The target is the tRNA threonylcarbamoyladenosine biosynthesis protein TsaE from Phycisphaerae.

Target sequence: MKETTATITFESTSPDETRRLGRVLGSVAKPGDVFALIGTLGAGKTELVKGVASGLGVADEGGVNSPTFVLVNEYDGRLHVYHVDAYRLGGTTELKAIGFEEICQSGGLVVIEWADRVGSLIPSRALWTAIEVTGDRTRRMVLTGPFDDVKRIESALSISAE

Starting binder: SLEEKRKEIAKRLVEVVEKNPKLKERFEELLKEFGWSVEEFSEKVDFETLFKFFVELVAALSPNGRSSQIPSELHELFMFLASVIGEMQ

Here is the predicted structure of the unmutated complex.
């Protein structure tokens, strides 16, 4: 029996809890990982990325912002981070033009917001995080990806809950 | 066409949920919330709402923050939906 894909749900009661999930994701990230984020504008995608950067030890997480005119922001921590925002792009053709496929093979961590808009380019190894707004400050994060990655996240979430 | 692909995804989602009691139960709750029959779902659902159905169904598999395996058919359908959405760009 092949165990390839799993899911876990995280209920966030505040932006700080969204960042805590991000820190867990950053803490377990491996070279070549792809984190694919889905959610409406204002759902908390960039808050999650700030958490990821913090979990990787990026010194200035306050400078982590969704890229707008420069399609890829880069940060250095335990892993080199490529932060991509597919919103307002023309789609897969434009993402290919900036070398996204090569970026995914670079050995860093790729974090891509609005990943559903470019789903055909997202590697099958990606961890997908769907962020659903459930209230003014509350969110539901549905994480889906390789079984071992999801189990590592589950374990790390137990530790970080302190 | 995108319309044909949307309807194909909706049809396949119905087939997948019929095989899994937890998914079927949640799917029926979602249909009730929209006031839809299964037939109306296939005719009326847009890609955004279809994606919402997918997220809600996957969440139903792990309601208490515990990880759960996803039926391979549901994962394959998600990848198909993501691919089609990407083609819309």
């Amino acid at each position: 029996m092949k165990e390839t894909t799993a899911t876990i749900t995280f209920e966030s009661t505040s932006p700080d809890e969204t960042r805590r999930l991000g820190r867990v994701l950053g803490s377990v990230a491996k070279p070549g990982d792809v984190f694919a984020l889905i959610g409406t504008l204002g759902a908390g995608k960039t808050e999650l990325v700030k958490g990821v950067a913090s979990g990787l030890g990026v010194a200035d997480e306050g400078g982590v912002n969704s890229p707008t005119f420069v399609l890829v922001n880069e940060y250095d921590g335990r892993l080199h981070v490529y932060h991509v925002d597919a919103y307002r792009l023309g789609g897969t053709t434009e993402l290919k033009a900036i070398g996204f496929e090569e970026i995914c093979q670079s050995g860093g961590l790729v974090v891509i917001e609005w990943a559903d808009r470019v789903g055909s380019l997202i590697p099958s190894r990606a961890l997908w995080t769907a962020i659903e707004v459930t209230g003014d400050r509350t969110r539901r994060m549905v994480l889906t990806g390789p079984f071992d990655d999801v189990k590592r996240i589950e374990s790390a979430l137990s530790i970080s809950a302190e | 066409s995108l319309e044909e692909k949307r309807k194909e995804i909706a049809k396949r989602l119905v087939e997948v949920v019929e095989k899994n009691p937890k998914l079927k139960e949640r799917f029926e709750e979602l249909l009730k919330e929209f006031g839809w029959s299964v037939e109306e779902f296939s005719e009326k659902v847009d890609f955004e709402t279809l994606f919402k159905f997918f997220v809600e169904l996957v969440a139903a598999l792990s309601p208490n923050g515990r990880s759960s395996q996803i039926p391979s058919e549901l994962h394959e359908l998600f990848m198909f939906l993501a691919s089609v959405i990407g083609e819309m760009q």

All structures, and every judgment of whether binding rises, falls or holds, are computed rather than measured.

## Mutant 1: G65A/R66I/S67D/G86K

Binder loop residue Ser67 rests against target Ile8 and hydrogen-bonds to Lys151 and Glu154. Its neighbors Gly65 and Arg66 only graze the target, as does Gly86 in helix 5. These swaps are predicted to weaken binding sharply from the baseline, the best design so far. No reliable complex emerges. Asp67 may repel target Glu154, though no swap is isolated.

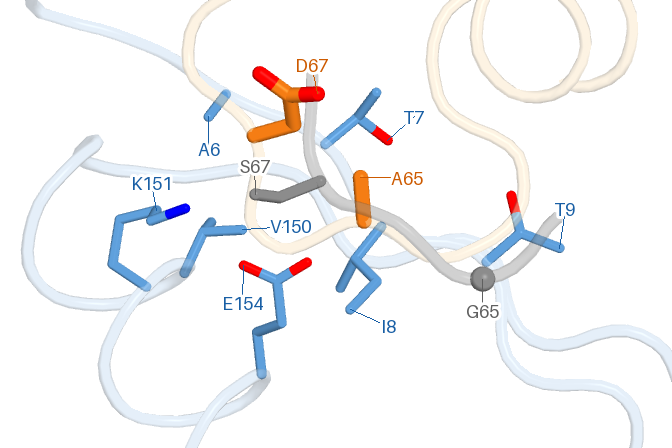
S67D and G65A, overlaid on the baseline pose near target Ile8, Lys151 and Glu154, with old side chains gray, new ones orange and target residues blue. Throughout, dashed lines are the polar contacts of just the one model drawn; the text follows the consensus of the predictions, so the two can differ.

## Mutant 2: S62W/G86A

Binder loop residue Ser62 hydrogen-bonds to target Thr9, while Gly86 skims the target's Asp116–Gly119 stretch. The computed call is a large loss, with the binder's placement uncertain. Tryptophan probably crowds a site suited to a small hydroxyl, but Ala86 may contribute.

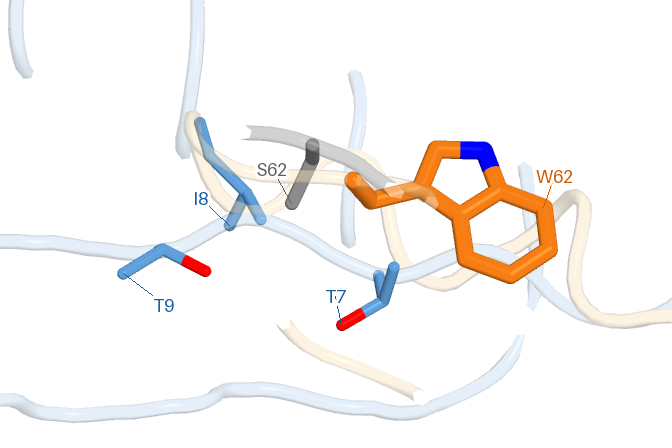
S62W, overlaid on the baseline pose beside target Thr7, Ile8 and Thr9.

## Mutant 3: F51W/G86Q

Phe51, in binder helix 4, lies against target Ile38, and Gly86 makes only glancing contact. This pair is likely to be very detrimental to binding. The mutant has no dependable pose; both swaps add bulk, and either could cause crowding.

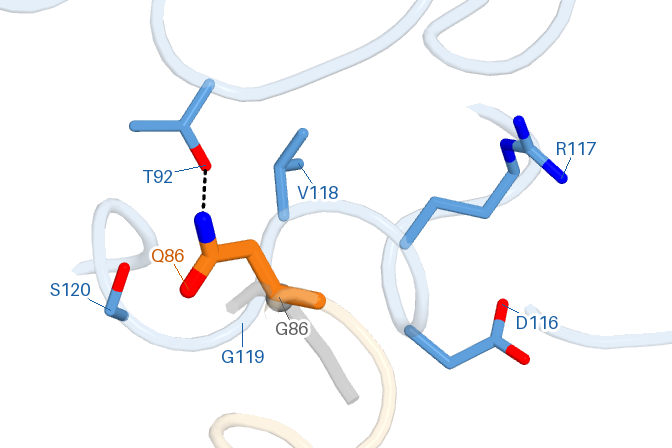
G86Q near target Asp116 through Ser120.

## Mutant 4: F51Y

This swap adds a hydroxyl to the binder ring facing target Ile38. The mutant is modelled to engage the target less strongly than the baseline. Tyr51 retains Ile38, and binder Val55 and Ser62 gain contact with target Glu132 and Ile8. However, helix 5 loses its hold on target Trp128 and Asp116, suggesting that accommodating the hydroxyl shifts the binder.

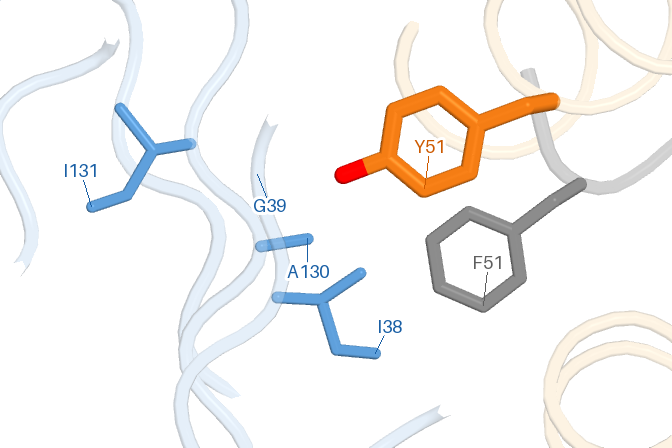
F51Y beside target Ile38 and Ala130.

## Mutant 5: S67L/F78L

Binder Ser67 bonds to target Lys151 and Glu154, and Phe78 in helix 5 leans on target Trp128. The prediction is a steep regression from the baseline, without a trustworthy pose. Leucine offers neither serine's hydroxyl nor phenylalanine's broad ring, so either swap could be responsible.

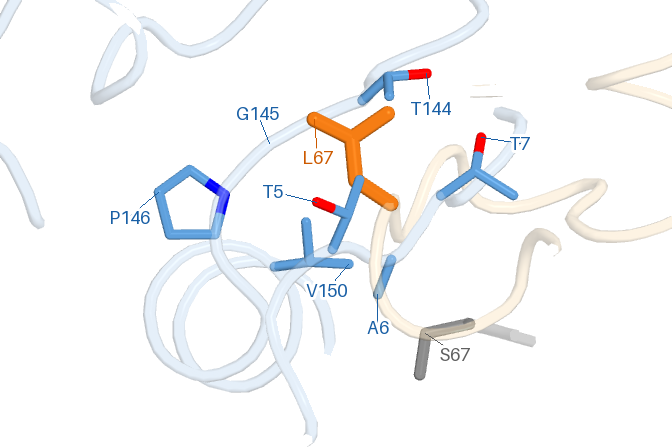
S67L, overlaid on the baseline pose near target Ala6, Thr7 and Val150.

## Mutant 6: A59L/R66L/H75N/S83A

Binder Ala59 in helix 4 brushes target Thr9, Arg140 and Val142, and Arg66 has little contact. In helix 5, His75 meets target Thr5 and Ser83 meets Ser120. The swaps are predicted to weaken binding greatly. With no credible complex to inspect, the cause is unresolved.

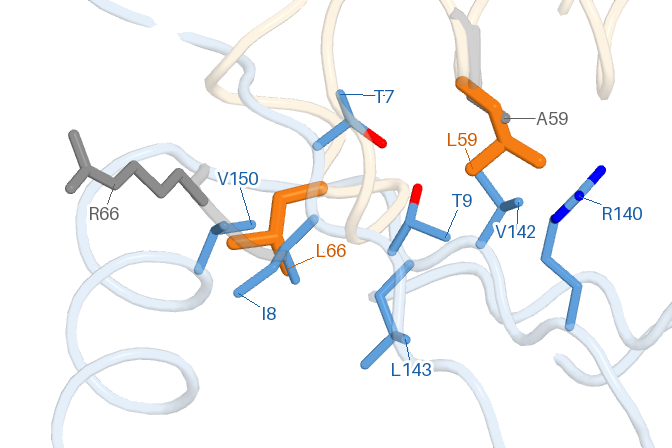
A59L and R66L, overlaid on the baseline pose near target Thr7, Thr9, Arg140 and Val142.

## Mutant 7: F51Y/A59T/S62V/H75Y

Binder Phe51, Ser62 and His75 contact target Ile38, Thr9 and Thr5, respectively, while Ala59 sits at the edge of contact. The computed call is a heavy loss, and docking is uncertain. Tyr51 is already unfavorable alone, and removing the Ser62 hydroxyl may compound that.

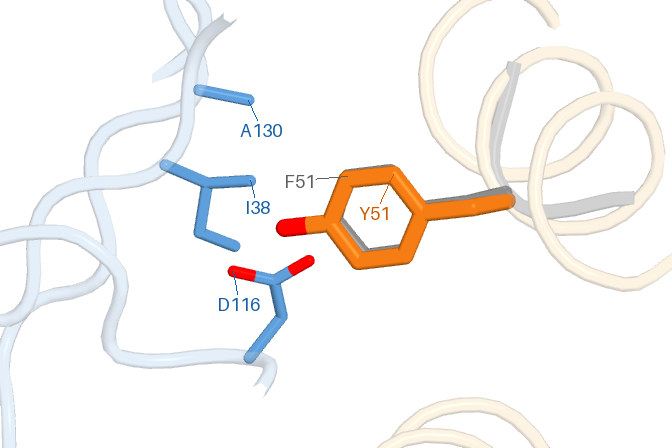
F51Y, overlaid on the baseline pose near target Ile38, Asp116 and Ala130.

## Mutant 8: F51Y/E56L/S67R/I85L

Binder Glu56 in helix 4 forms a salt bridge with target Arg140, despite the like-charged Glu132 nearby. Binder Phe51 meets Ile38, Ser67 bonds to Lys151 and Glu154, and Ile85 touches Asp116. The combination is likely to be highly detrimental to binding. No reliable pose results. Leu56 cannot form the salt bridge, which may add to the cost of Tyr51.

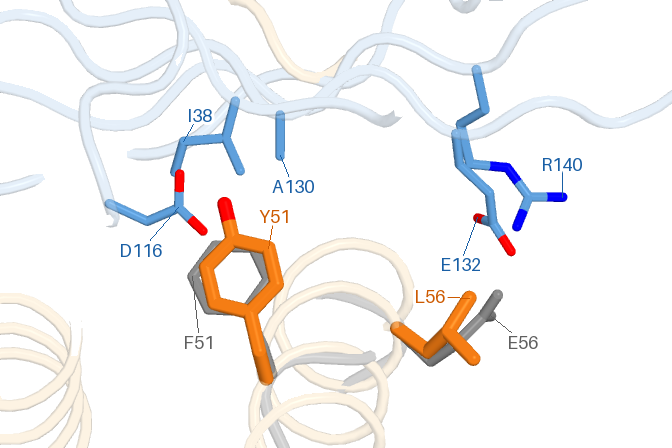
F51Y and E56L, overlaid on the baseline pose near target Ile38, Glu132 and Arg140.

## Mutant 9: V55K/S67A/I70Y/Q89Y

Binder Val55 in helix 4 contacts target Val142, and loop residue Ile70 lies along Thr5–Thr7 and Thr144. Binder Ser67 supplies its hydrogen bonds, while the terminal Gln89 touches target Gly91 and Arg117. The mutant is modelled to bind far less strongly, with no settled placement. A charge against Val142 and the missing serine hydroxyl are plausible, unseparated causes.

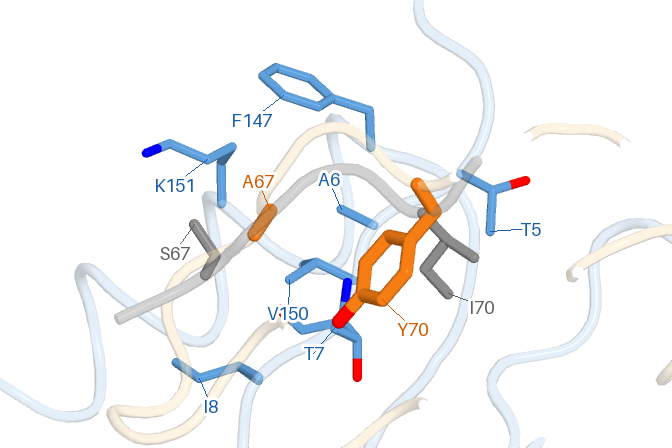
S67A and I70Y, overlaid on the baseline pose near target Thr5 through Ile8 and Lys151.

## Mutant 10: G86N

Binder Gly86, lacking a side chain, makes only faint contact with target Asp116–Gly119. The prediction is a regression from the baseline, and the pose is unreliable. This swap alone is enough, perhaps because an amide fits poorly so close to the target helix.

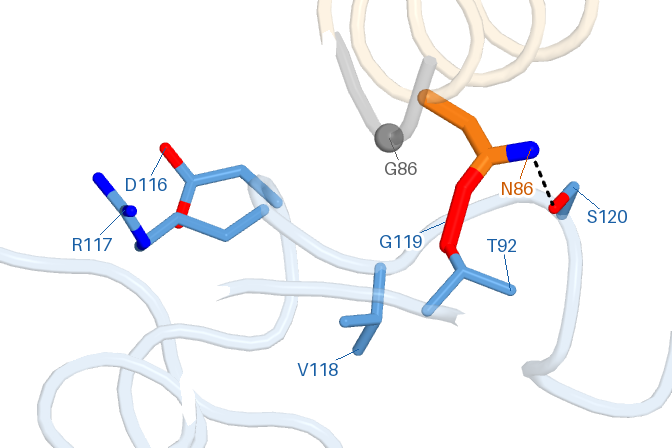
G86N near target Asp116 through Ser120.

## Mutant 11: S68G/Q69K

In the binder loop, Ser68 pairs backbone to backbone with target Thr7, and Gln69 rests on Phe147. The swaps are predicted to strengthen binding, and become the baseline. Gly68 keeps the backbone bond, Lys69 reaches target Thr4 as well as Phe147, and binder Ser62 gains Ile8. Glycine's flexibility or lysine's reach may seat the loop better.

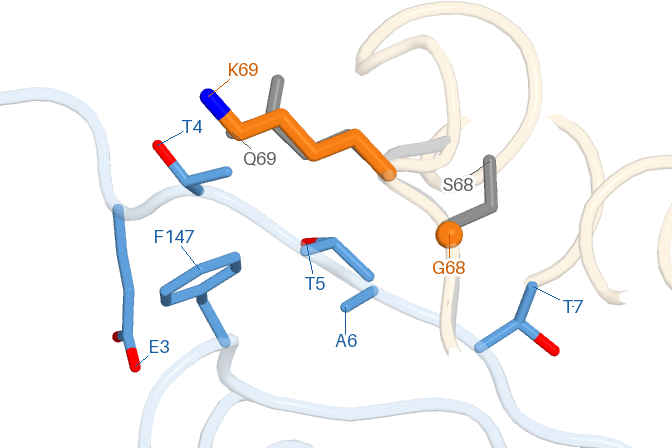
Q69K and S68G beside target Thr4, Thr7 and Phe147.

## Mutant 12: A82M

Binder Ala82 in helix 5 presents only a methyl group to target Trp128. The computed call is a large gain, and the swap is carried forward. Met82 contacts both Trp128 and Asp116. Its long, flexible, nonpolar side chain probably fills space that alanine leaves empty.

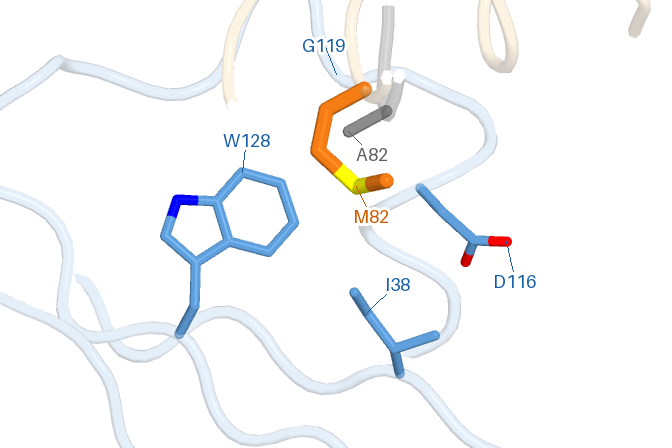
A82M among target Ile38, Asp116, Gly119 and Trp128.

## Mutant 13: F47Y/R66K/I70V/G86S

Binder Phe47 in helix 4 has no lasting target contact, and Arg66 very little. Binder Ile70 bonds to the target Thr5 backbone and touches Thr5–Thr7 and Thr144; Gly86 now has a backbone bond to Asp116. This set is likely to benefit binding, and all its swaps join the baseline.

Ser86 meets target Val118 and hydrogen-bonds to Ser120's backbone and side chain. Val70 keeps the backbone bond but gives up Thr144, binder Val55 gains Ala130, and Tyr47 and Lys66 remain peripheral. A compact hydroxyl at 86 may fit where asparagine does not, although the credit cannot be assigned to one swap.

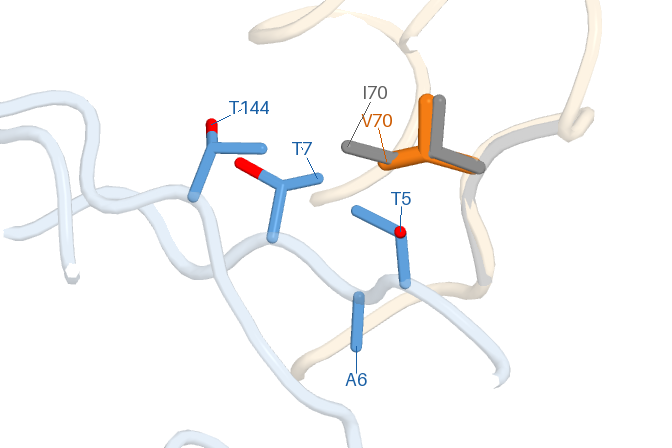
I70V beside target Thr5, Ala6, Thr7 and Thr144.

## Mutant 14: V55I/H75V/F78I/M79V

Binder Val55 sits against target Ala130, Glu132 and Val142. In helix 5, His75 touches target Thr5, while Phe78 and Met79 meet Trp128. The mutant is modelled to bind much less strongly than the baseline. Val75 retains Thr5, but Ile55 drops Glu132, and Ile78 and Val79 both lose Trp128. Contacts with target Ile8, Asp116 and Ser120 also lapse. The shorter, branched side chains probably cannot reach the tryptophan, loosening the helix.

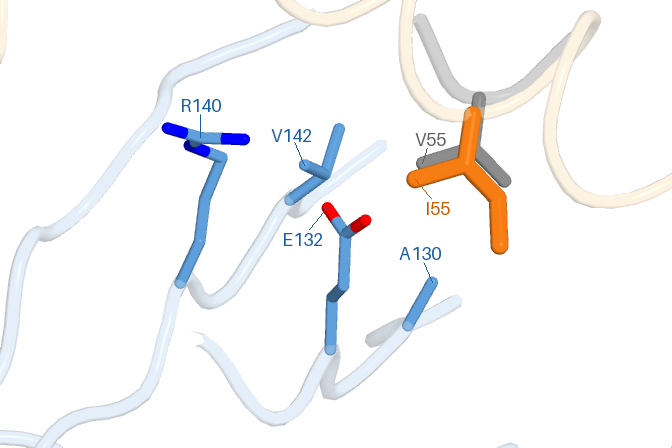
V55I among target Ala130, Glu132, Arg140 and Val142.

## Mutant 15: K69E/M79F

Binder Lys69 spans target Thr4 and Phe147, and Met79 lies against Trp128. The prediction is a regression from the baseline. Glu69 keeps only Phe147, and Phe79 trades Trp128 for target Ser124. Binder Ser83 loses Ser120, and Gln89 loses its bond to the Arg117 backbone. Glutamate's shorter reach or the rigid ring may be responsible.

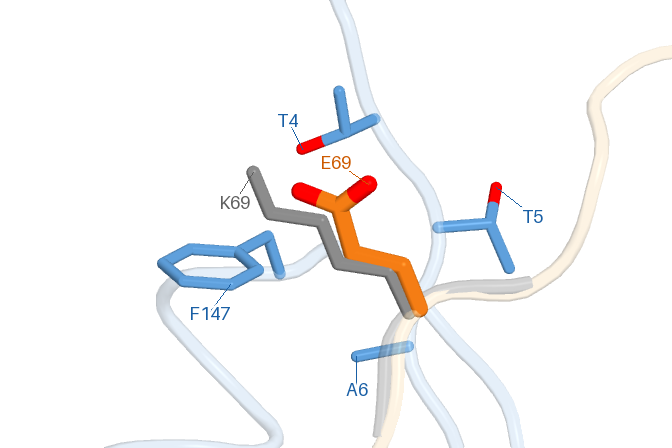
K69E near target Thr4 and Phe147.

## What the predictions favor

The best design is mutant 13, carrying F47Y/R66K/S68G/Q69K/I70V/A82M/G86S. It is predicted to bind far better than the starting binder, with a confidently modelled interface.

Final binder: SLEEKRKEIAKRLVEVVEKNPKLKERFEELLKEFGWSVEEFSEKVDYETLFKFFVELVAALSPNGKSGKVPSELHELFMFLMSVISEMQ

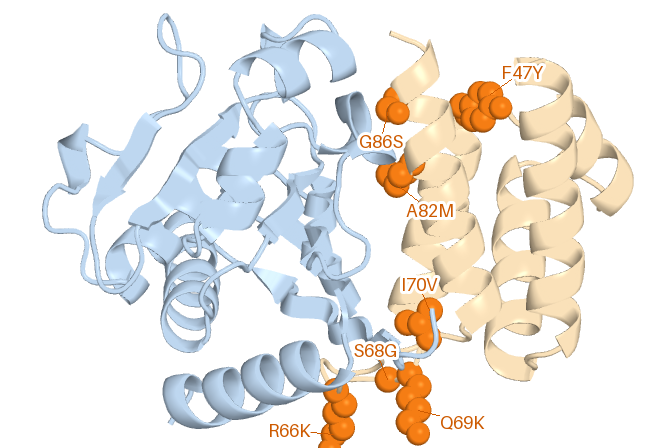
The whole final complex, with the target pale blue, the binder pale orange and side chains that differ from the start as orange spheres.

The predictions favor nonpolar side chains with enough reach around target Trp128: binder Phe78, Met79 and especially Met82, the only swap shown to help on its own. Nearby, they favor a small serine at binder position 86, bonding to target Ser120.

Along the target's Thr5–Thr9 strand, the favored binder loop makes backbone bonds through Gly68 and Val70, with Lys69 against target Thr4 and Phe147. Binder Ser62 bonds to Thr9, and Ser67 to Lys151 and Glu154. Every mutant replacing either serine fares badly, though always alongside other swaps.

On binder helix 4, the favored design keeps Phe51 against target Ile38, compact nonpolar residues at 55, 58 and 59 over Val142, and Glu56 paired with Arg140. The clearest things to avoid are tyrosine at 51 and asparagine at 86, each unfavorable alone. Shortening the side chains at 78 and 79 also looks costly.